An arginine stood out on this glutamate-rich, mostly helical site, the only one of its kind there. It belonged to a DUF465 domain-containing protein from Candidatus Schekmanbacteria, the target of a nanobody of 123 residues.

Target sequence: MEDIESLIKTLKSQNEEYRNLEKSHKEYEEQLRELDKIRYPSPEETIEINRIKKLKLQGKDRMESILNEFKRKLETSRA

Starting nanobody: QVQLVETGGGLVQAGGSLRLSCAASGSISSIKAMGWFRQAPGKEREFVATINLIDGYTYYADSVKGRFTISRDNGKNMVYLQMHSLKPEDTAIYYCAAGKLFLREARRRPDYWGQGTQVTVSS

The predicted pose of the binder on its target:
Amino acid sequence: MEDIESLIKTLKSQNEEYRNLEKSHKEYEEQLRELDKIRYPSPEETIEINRIKKLKLQGKDRMESILNEFKRKLETSRA
Amino acid sequence: QVQLVETGGGLVQAGGSLRLSCAASGSISSIKAMGWFRQAPGKEREFVATINLIDGYTYYADSVKGRFTISRDNGKNMVYLQMHSLKPEDTAIYYCAAGKLFLREARRRPDYWGQGTQVTVSS
């Protein structure tokens, strides 16, 4: 129960927002891998790289916030 | 294997409007971007528009900005090109394209192409 992987599995079963954020995070990682193959990115490619990095970070921050709220609710209900 | 099928081409007068549709089928979970290219007689195939299927962000060729709009359905397997204020210079075969990512000036090519649909704009 206290293992982070077990908590995330439970959270994913209960929270659609978290599942959608995780999916988008993985999809952005794939797009960044494609952009990383570009040796000398153009200005447009650089803008897209930075845009995707920002969205990936924002999604990750929101996922961590959801996970921390979930942990806090579980600890309060057991206390 | 992804199949792309375009519809909606035809003959239209200058100043008119037309909407192209592209349906994707097959192993579509690998597609993260869809878009449109066009090829006029005697010219190289050129970029028109692309949409990032993750978040809906769009890029357009300068020649079509303000006149064309790319969009998608929520299922991410249909993409549309709404064309307004059509000019004779827009006459071309329009190809739907799909892949992991492609931009107007990017060296990354689309992985999949449709067979194309003819758009003819008369004066």

All structures and binding outcomes here were computed, not measured. Residues are numbered sequentially along each chain, not by an antibody scheme. Each variant was built on, and compared with, the best design so far, called the template.

The first variant combined Y59W in CDR2 with R109L in CDR3. Y59 had packed against target E44 and E48 and hydrogen-bonded to E48, while R109 had no steady contact. Judged against the template, the variant's predicted hold on the target was firmer. W59 kept the tyrosine's contacts and also reached target I47, whereas L109 stayed clear of the target. The larger ring probably buried more nonpolar surface, though neither change was tried alone. Both entered the template.

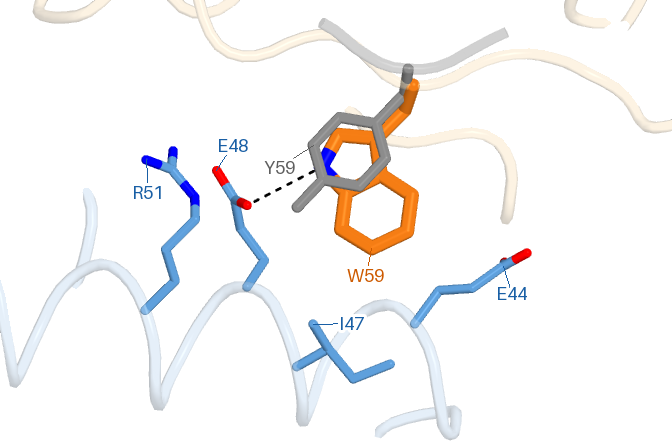
Y59W beside target E44, I47, E48 and R51, with the old side chain gray, the new one orange and target residues blue. Dashes in these pictures mark polar contacts in a single prediction; a bond that most other predictions lack is treated as absent in the text.

K100R altered a CDR3 lysine that lay against target E30 and E34, forming a salt bridge to E30 and a backbone hydrogen bond to Q31. The prediction classed it as strongly affinity-reducing. No reliable pose emerged. Since the charge was preserved, arginine's longer, broader side chain may have fitted poorly.

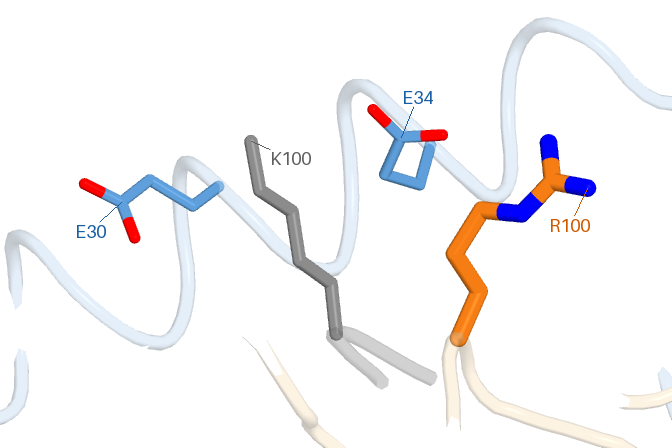
K100R with target E30 and E34.

Y57D replaced a CDR2 tyrosine that rested on target R51, the site's arginine. The change greatly destabilized the modelled complex, and the binder could not be placed with confidence. Aspartate offered a complementary charge, but was probably too short to replace a ring lying against arginine.

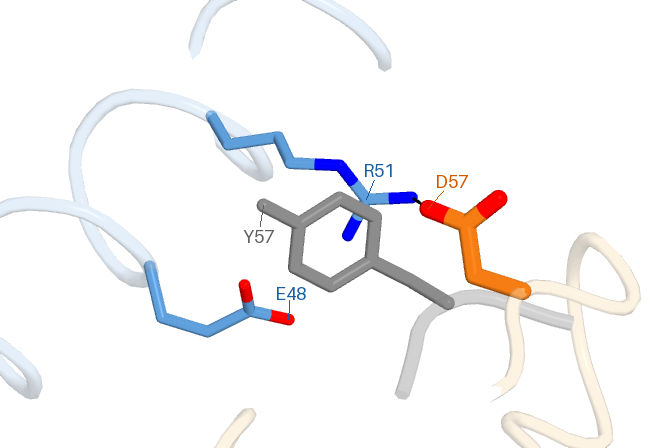
Y57D near target E48 and R51.

D55N changed a CDR2 aspartate that formed a salt bridge with target R51, and both touched and hydrogen-bonded to target Y28. The computed verdict was sharply reduced binding, without a dependable pose. Asparagine is nearly the same shape but neutral, which suggested that the charge mattered.

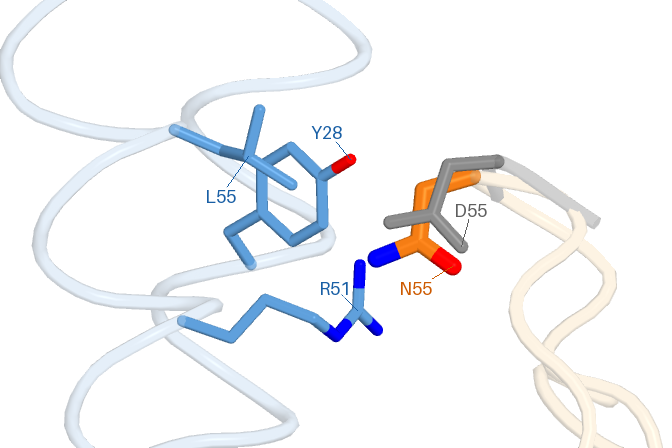
D55N laid onto the earlier design's pose, with target Y28, R51 and L55.

R108N removed a CDR3 arginine that paired with target E34 but also sat near the positive K37. With it, the binder was predicted to bind about as tightly. N108 rested against target I38 instead. Losing an attraction and a repulsion together may have evened out. The template kept R108.

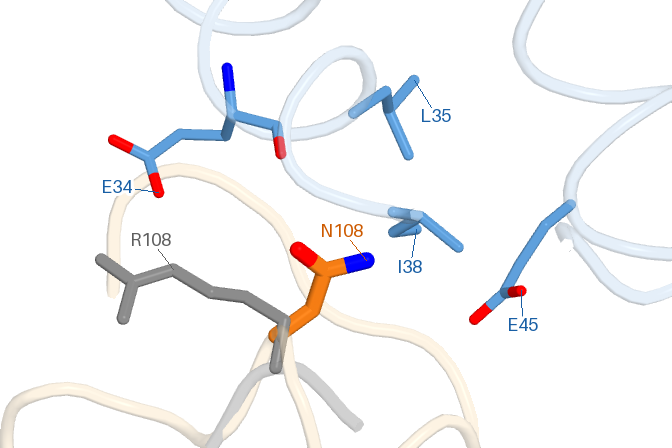
R108N among target E34, L35, I38 and E45.

R107I replaced the neighboring arginine, which hydrogen-bonded to the backbone of target Y40 and formed a salt bridge with E45. The variant's predicted hold was looser than the template's. I107 touched target I38, and binder R108 settled against E34, but these contacts apparently did not repay the polar bonds that isoleucine's side chain cannot make.

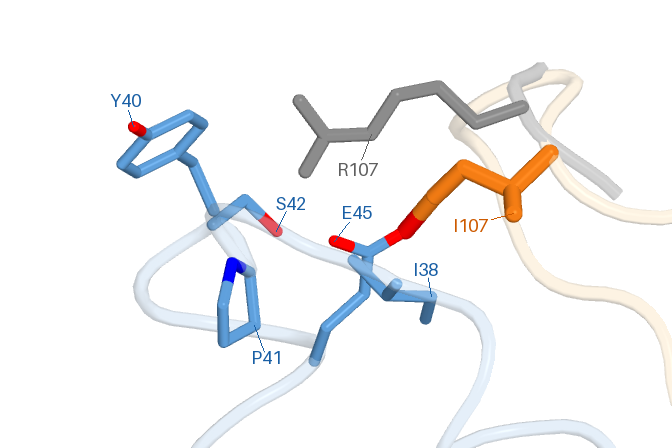
R107I with target I38, Y40, P41, S42 and E45.

I54L in CDR2 came together with L103G in CDR3. I54 had nestled against target E27, Y28 and Q31, and L103 against E45 and E48. The pair was classed as affinity-reducing in the prediction. L54 no longer reached Q31, and G103 made no lasting contact. Binder N52 and W59 lost their hydrogen bonds to target E48, although binder K32 gained a salt bridge to E30. Thinner packing was a plausible cause, but the blame could not be divided.

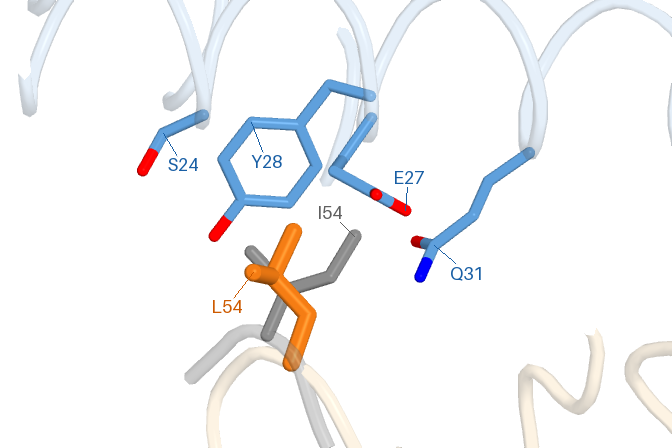
I54L with target S24, E27, Y28 and Q31.

D55Y put an aromatic ring in place of the aspartate bonded to target Y28 and R51. It severely destabilized the predicted complex, leaving no trustworthy pose. Like asparagine, tyrosine could not supply a negative charge for R51, and its bulk may have added crowding.

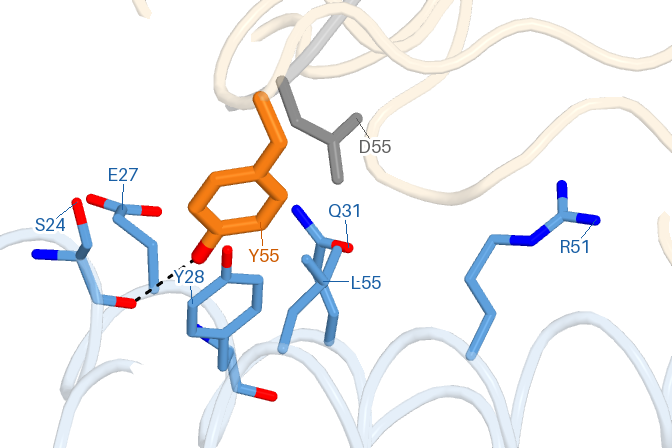
D55Y amid target S24, E27, Y28, Q31, R51 and L55.

I54W enlarged the residue lodged against target E27, Y28 and Q31. The modelled verdict was reduced binding. W54 reached target K23 and S24, hydrogen-bonding to S24, but left Q31, and binder K100 lost its backbone bond to Q31 too. The new contacts seemed to be worth less than a close fit around that glutamine.

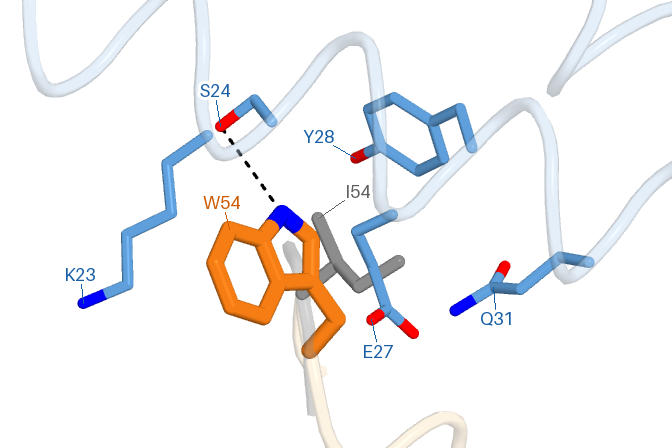
I54W with target K23, S24, E27, Y28 and Q31.

I54L was then tried alone, rearranging the side chain that touched target E27, Y28 and Q31 without changing its size. In the model, the binder appeared to bind far less tightly. As with tryptophan, both this position and binder K100's backbone let go of Q31, while binder K32 shifted from E27 toward E30. Isoleucine's branching close to the backbone probably suited this spot. The contacts did not explain why leucine fared worse alone than with L103G.

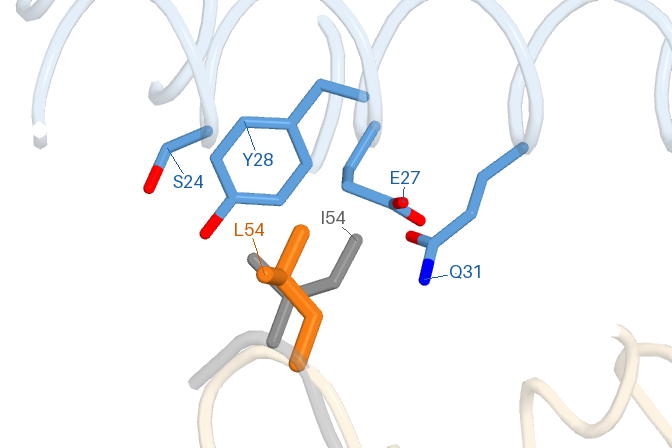
I54L on its own, beside target S24, E27, Y28 and Q31.

D55S shortened the partner of target Y28 and R51 to a small hydroxyl side chain. Against the template, its predicted hold was much looser, and its placement was uncertain. Neutral replacements of similar, larger and smaller size had now fared alike, pointing to the lost salt bridge as the likely common cause.

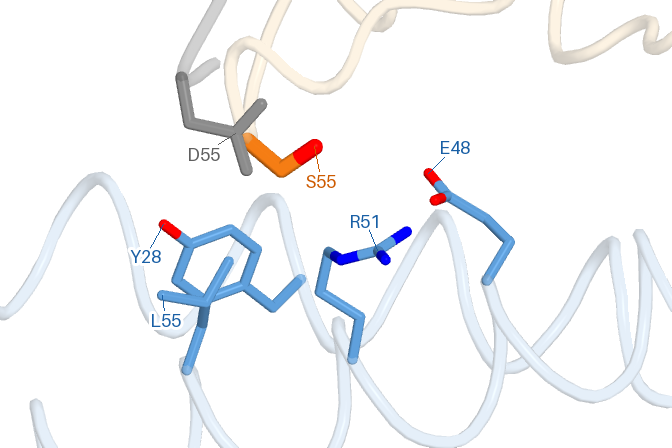
D55S near target Y28, E48, R51 and L55.

I54K introduced a positive charge where isoleucine met target E27, Y28 and Q31. The prediction ranked it as strongly affinity-reducing and gave no convincing pose. Even with E27 nearby, flexible lysine presumably could not reproduce isoleucine's compact, nonpolar fit.

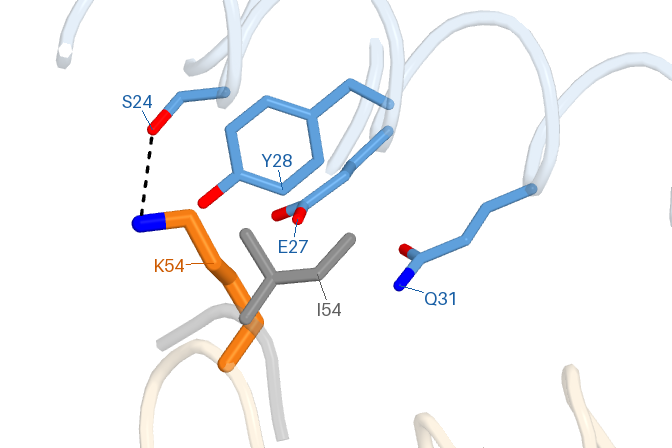
I54K with target S24, E27, Y28 and Q31.

N52Y and Y57E were made together in CDR2. N52 had hydrogen-bonded to target Q31 and E48, and Y57 had leaned on R51. The pair heavily destabilized the computed complex, and no reliable arrangement was found. Tyrosine may have been too large for the asparagine's place, while glutamate, like aspartate earlier, removed the ring from R51. Either could have been enough.

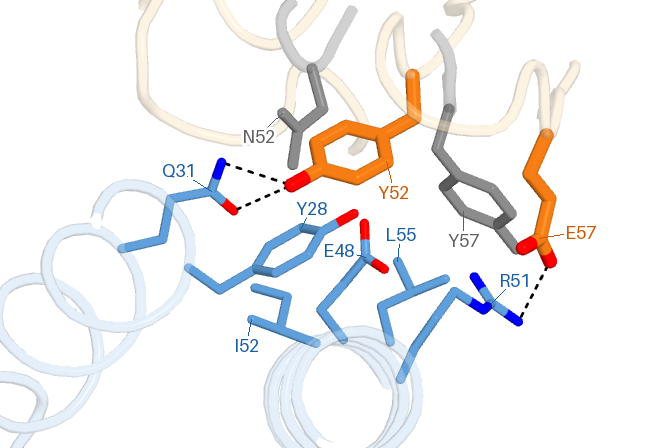
N52Y and Y57E with target Y28, Q31, E48, R51, I52 and L55.

N52D and Y57W changed the same positions, again replacing the hydrogen-bond partner of target Q31 and E48 and the tyrosine on R51. The predicted verdict was greatly reduced binding, with the pose unresolved. Aspartate would have brought a negative charge close to E48, and tryptophan needed more room, but their effects were not separated.

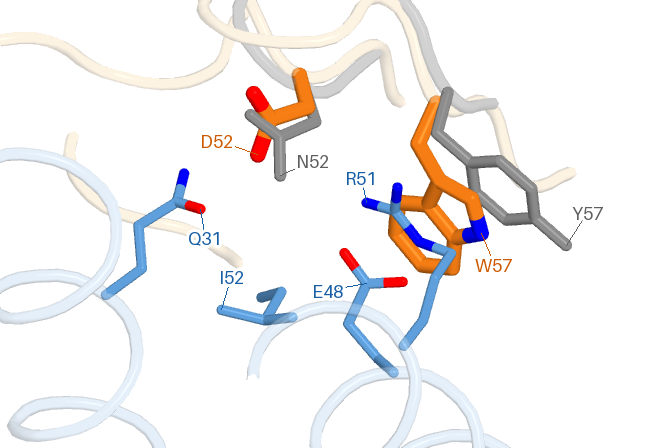
N52D and Y57W laid onto the earlier design's pose, with target Q31, E48, R51 and I52.

K32Y replaced a CDR1 lysine that, in the template, touched target E27, formed a salt bridge with it and bonded to Q31 through its backbone. With this change, the binder was expected to bind more tightly. Y32 spread across target E27, E30 and Q31 and hydrogen-bonded to E30, while binder R108 picked up I38. Broad packing with a hydrogen bond apparently outweighed the salt bridge. Y32 joined the template.

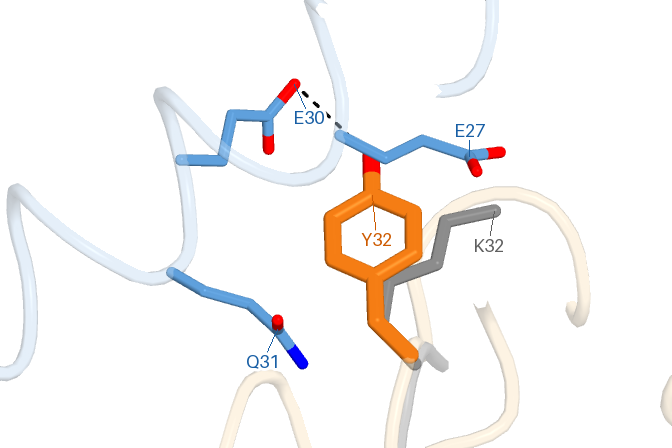
K32Y against target E27, E30 and Q31.

Y32K and N52S together removed that tyrosine from target E27, E30 and Q31 and shortened the asparagine that had bonded to Q31 and E48. Compared with the template, the modelled hold was far looser, and no credible pose formed. Because the earlier template had docked with K32, suspicion fell mainly on serine, which may have been too short to keep those bonds.

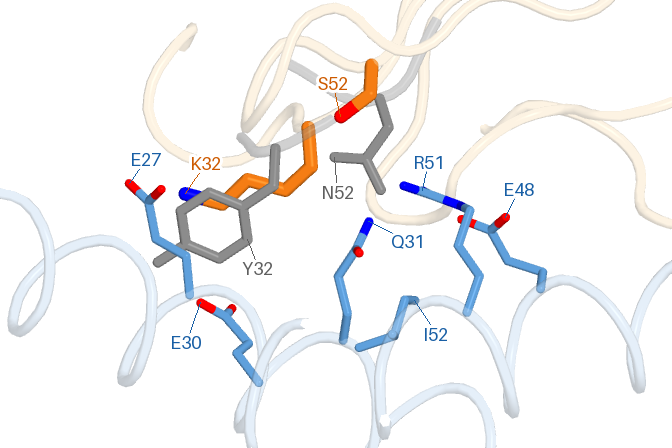
Y32K and N52S with target E27, E30, Q31, E48, R51 and I52.

L101I reshaped a CDR3 leucine that sat against target Q31 and L35. The prediction classed it as affinity-enhancing. I101 retained both contacts and added target E34, which binder R108 now also packed against. The different branching probably followed the helix surface more closely, and the change was kept.

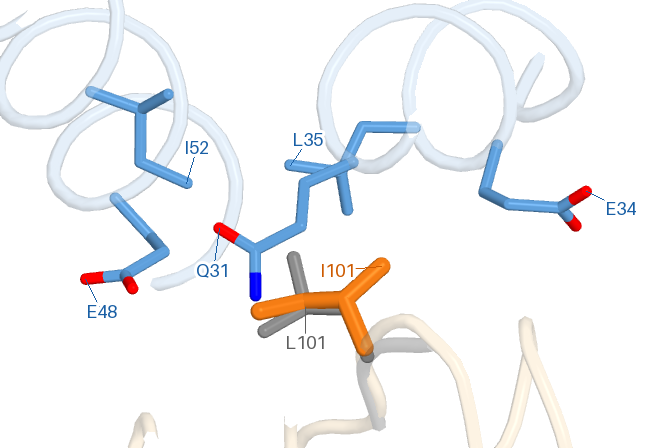
L101I among target Q31, E34, L35, E48 and I52.

That variant was the best overall. Carrying K32Y, Y59W, L101I and R109L, it had a confidently modelled interface and was predicted to bind far better than the starting nanobody.

Final nanobody: QVQLVETGGGLVQAGGSLRLSCAASGSISSIYAMGWFRQAPGKEREFVATINLIDGYTWYADSVKGRFTISRDNGKNMVYLQMHSLKPEDTAIYYCAAGKIFLREARRLPDYWGQGTQVTVSS

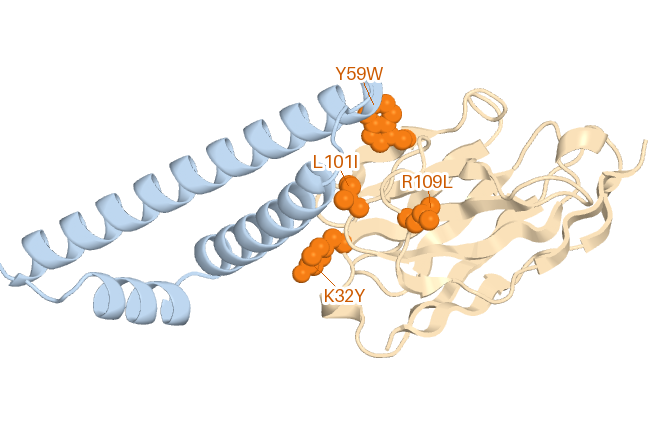
The whole final complex, with the target pale blue, the binder pale orange and side chains that differ from the start as orange spheres.

For this target, the predictions favored a close fit around its Q31: binder Y32 lying along the helix, isoleucines at positions 54 and 101, and N52 and the backbone of K100 supplying hydrogen bonds. They favored specific charge pairs, with binder D55 facing target R51, K100 facing E30 and R107 facing E45. Aromatic side chains suited binder position 57, as tyrosine on target R51, and probably position 59, as tryptophan over E44, I47 and E48. Binder position 108 accepted either arginine or asparagine.

The predictions disfavored neutralizing binder D55, removing the charge at 107, making position 57 acidic, and putting leucine, tryptophan or lysine at 54. Variants that replaced N52 or L103 also fared worse, though always alongside another change. Chemical similarity was a poor guide: K100R and I54L were both costly, whereas the equally modest L101I improved predicted binding.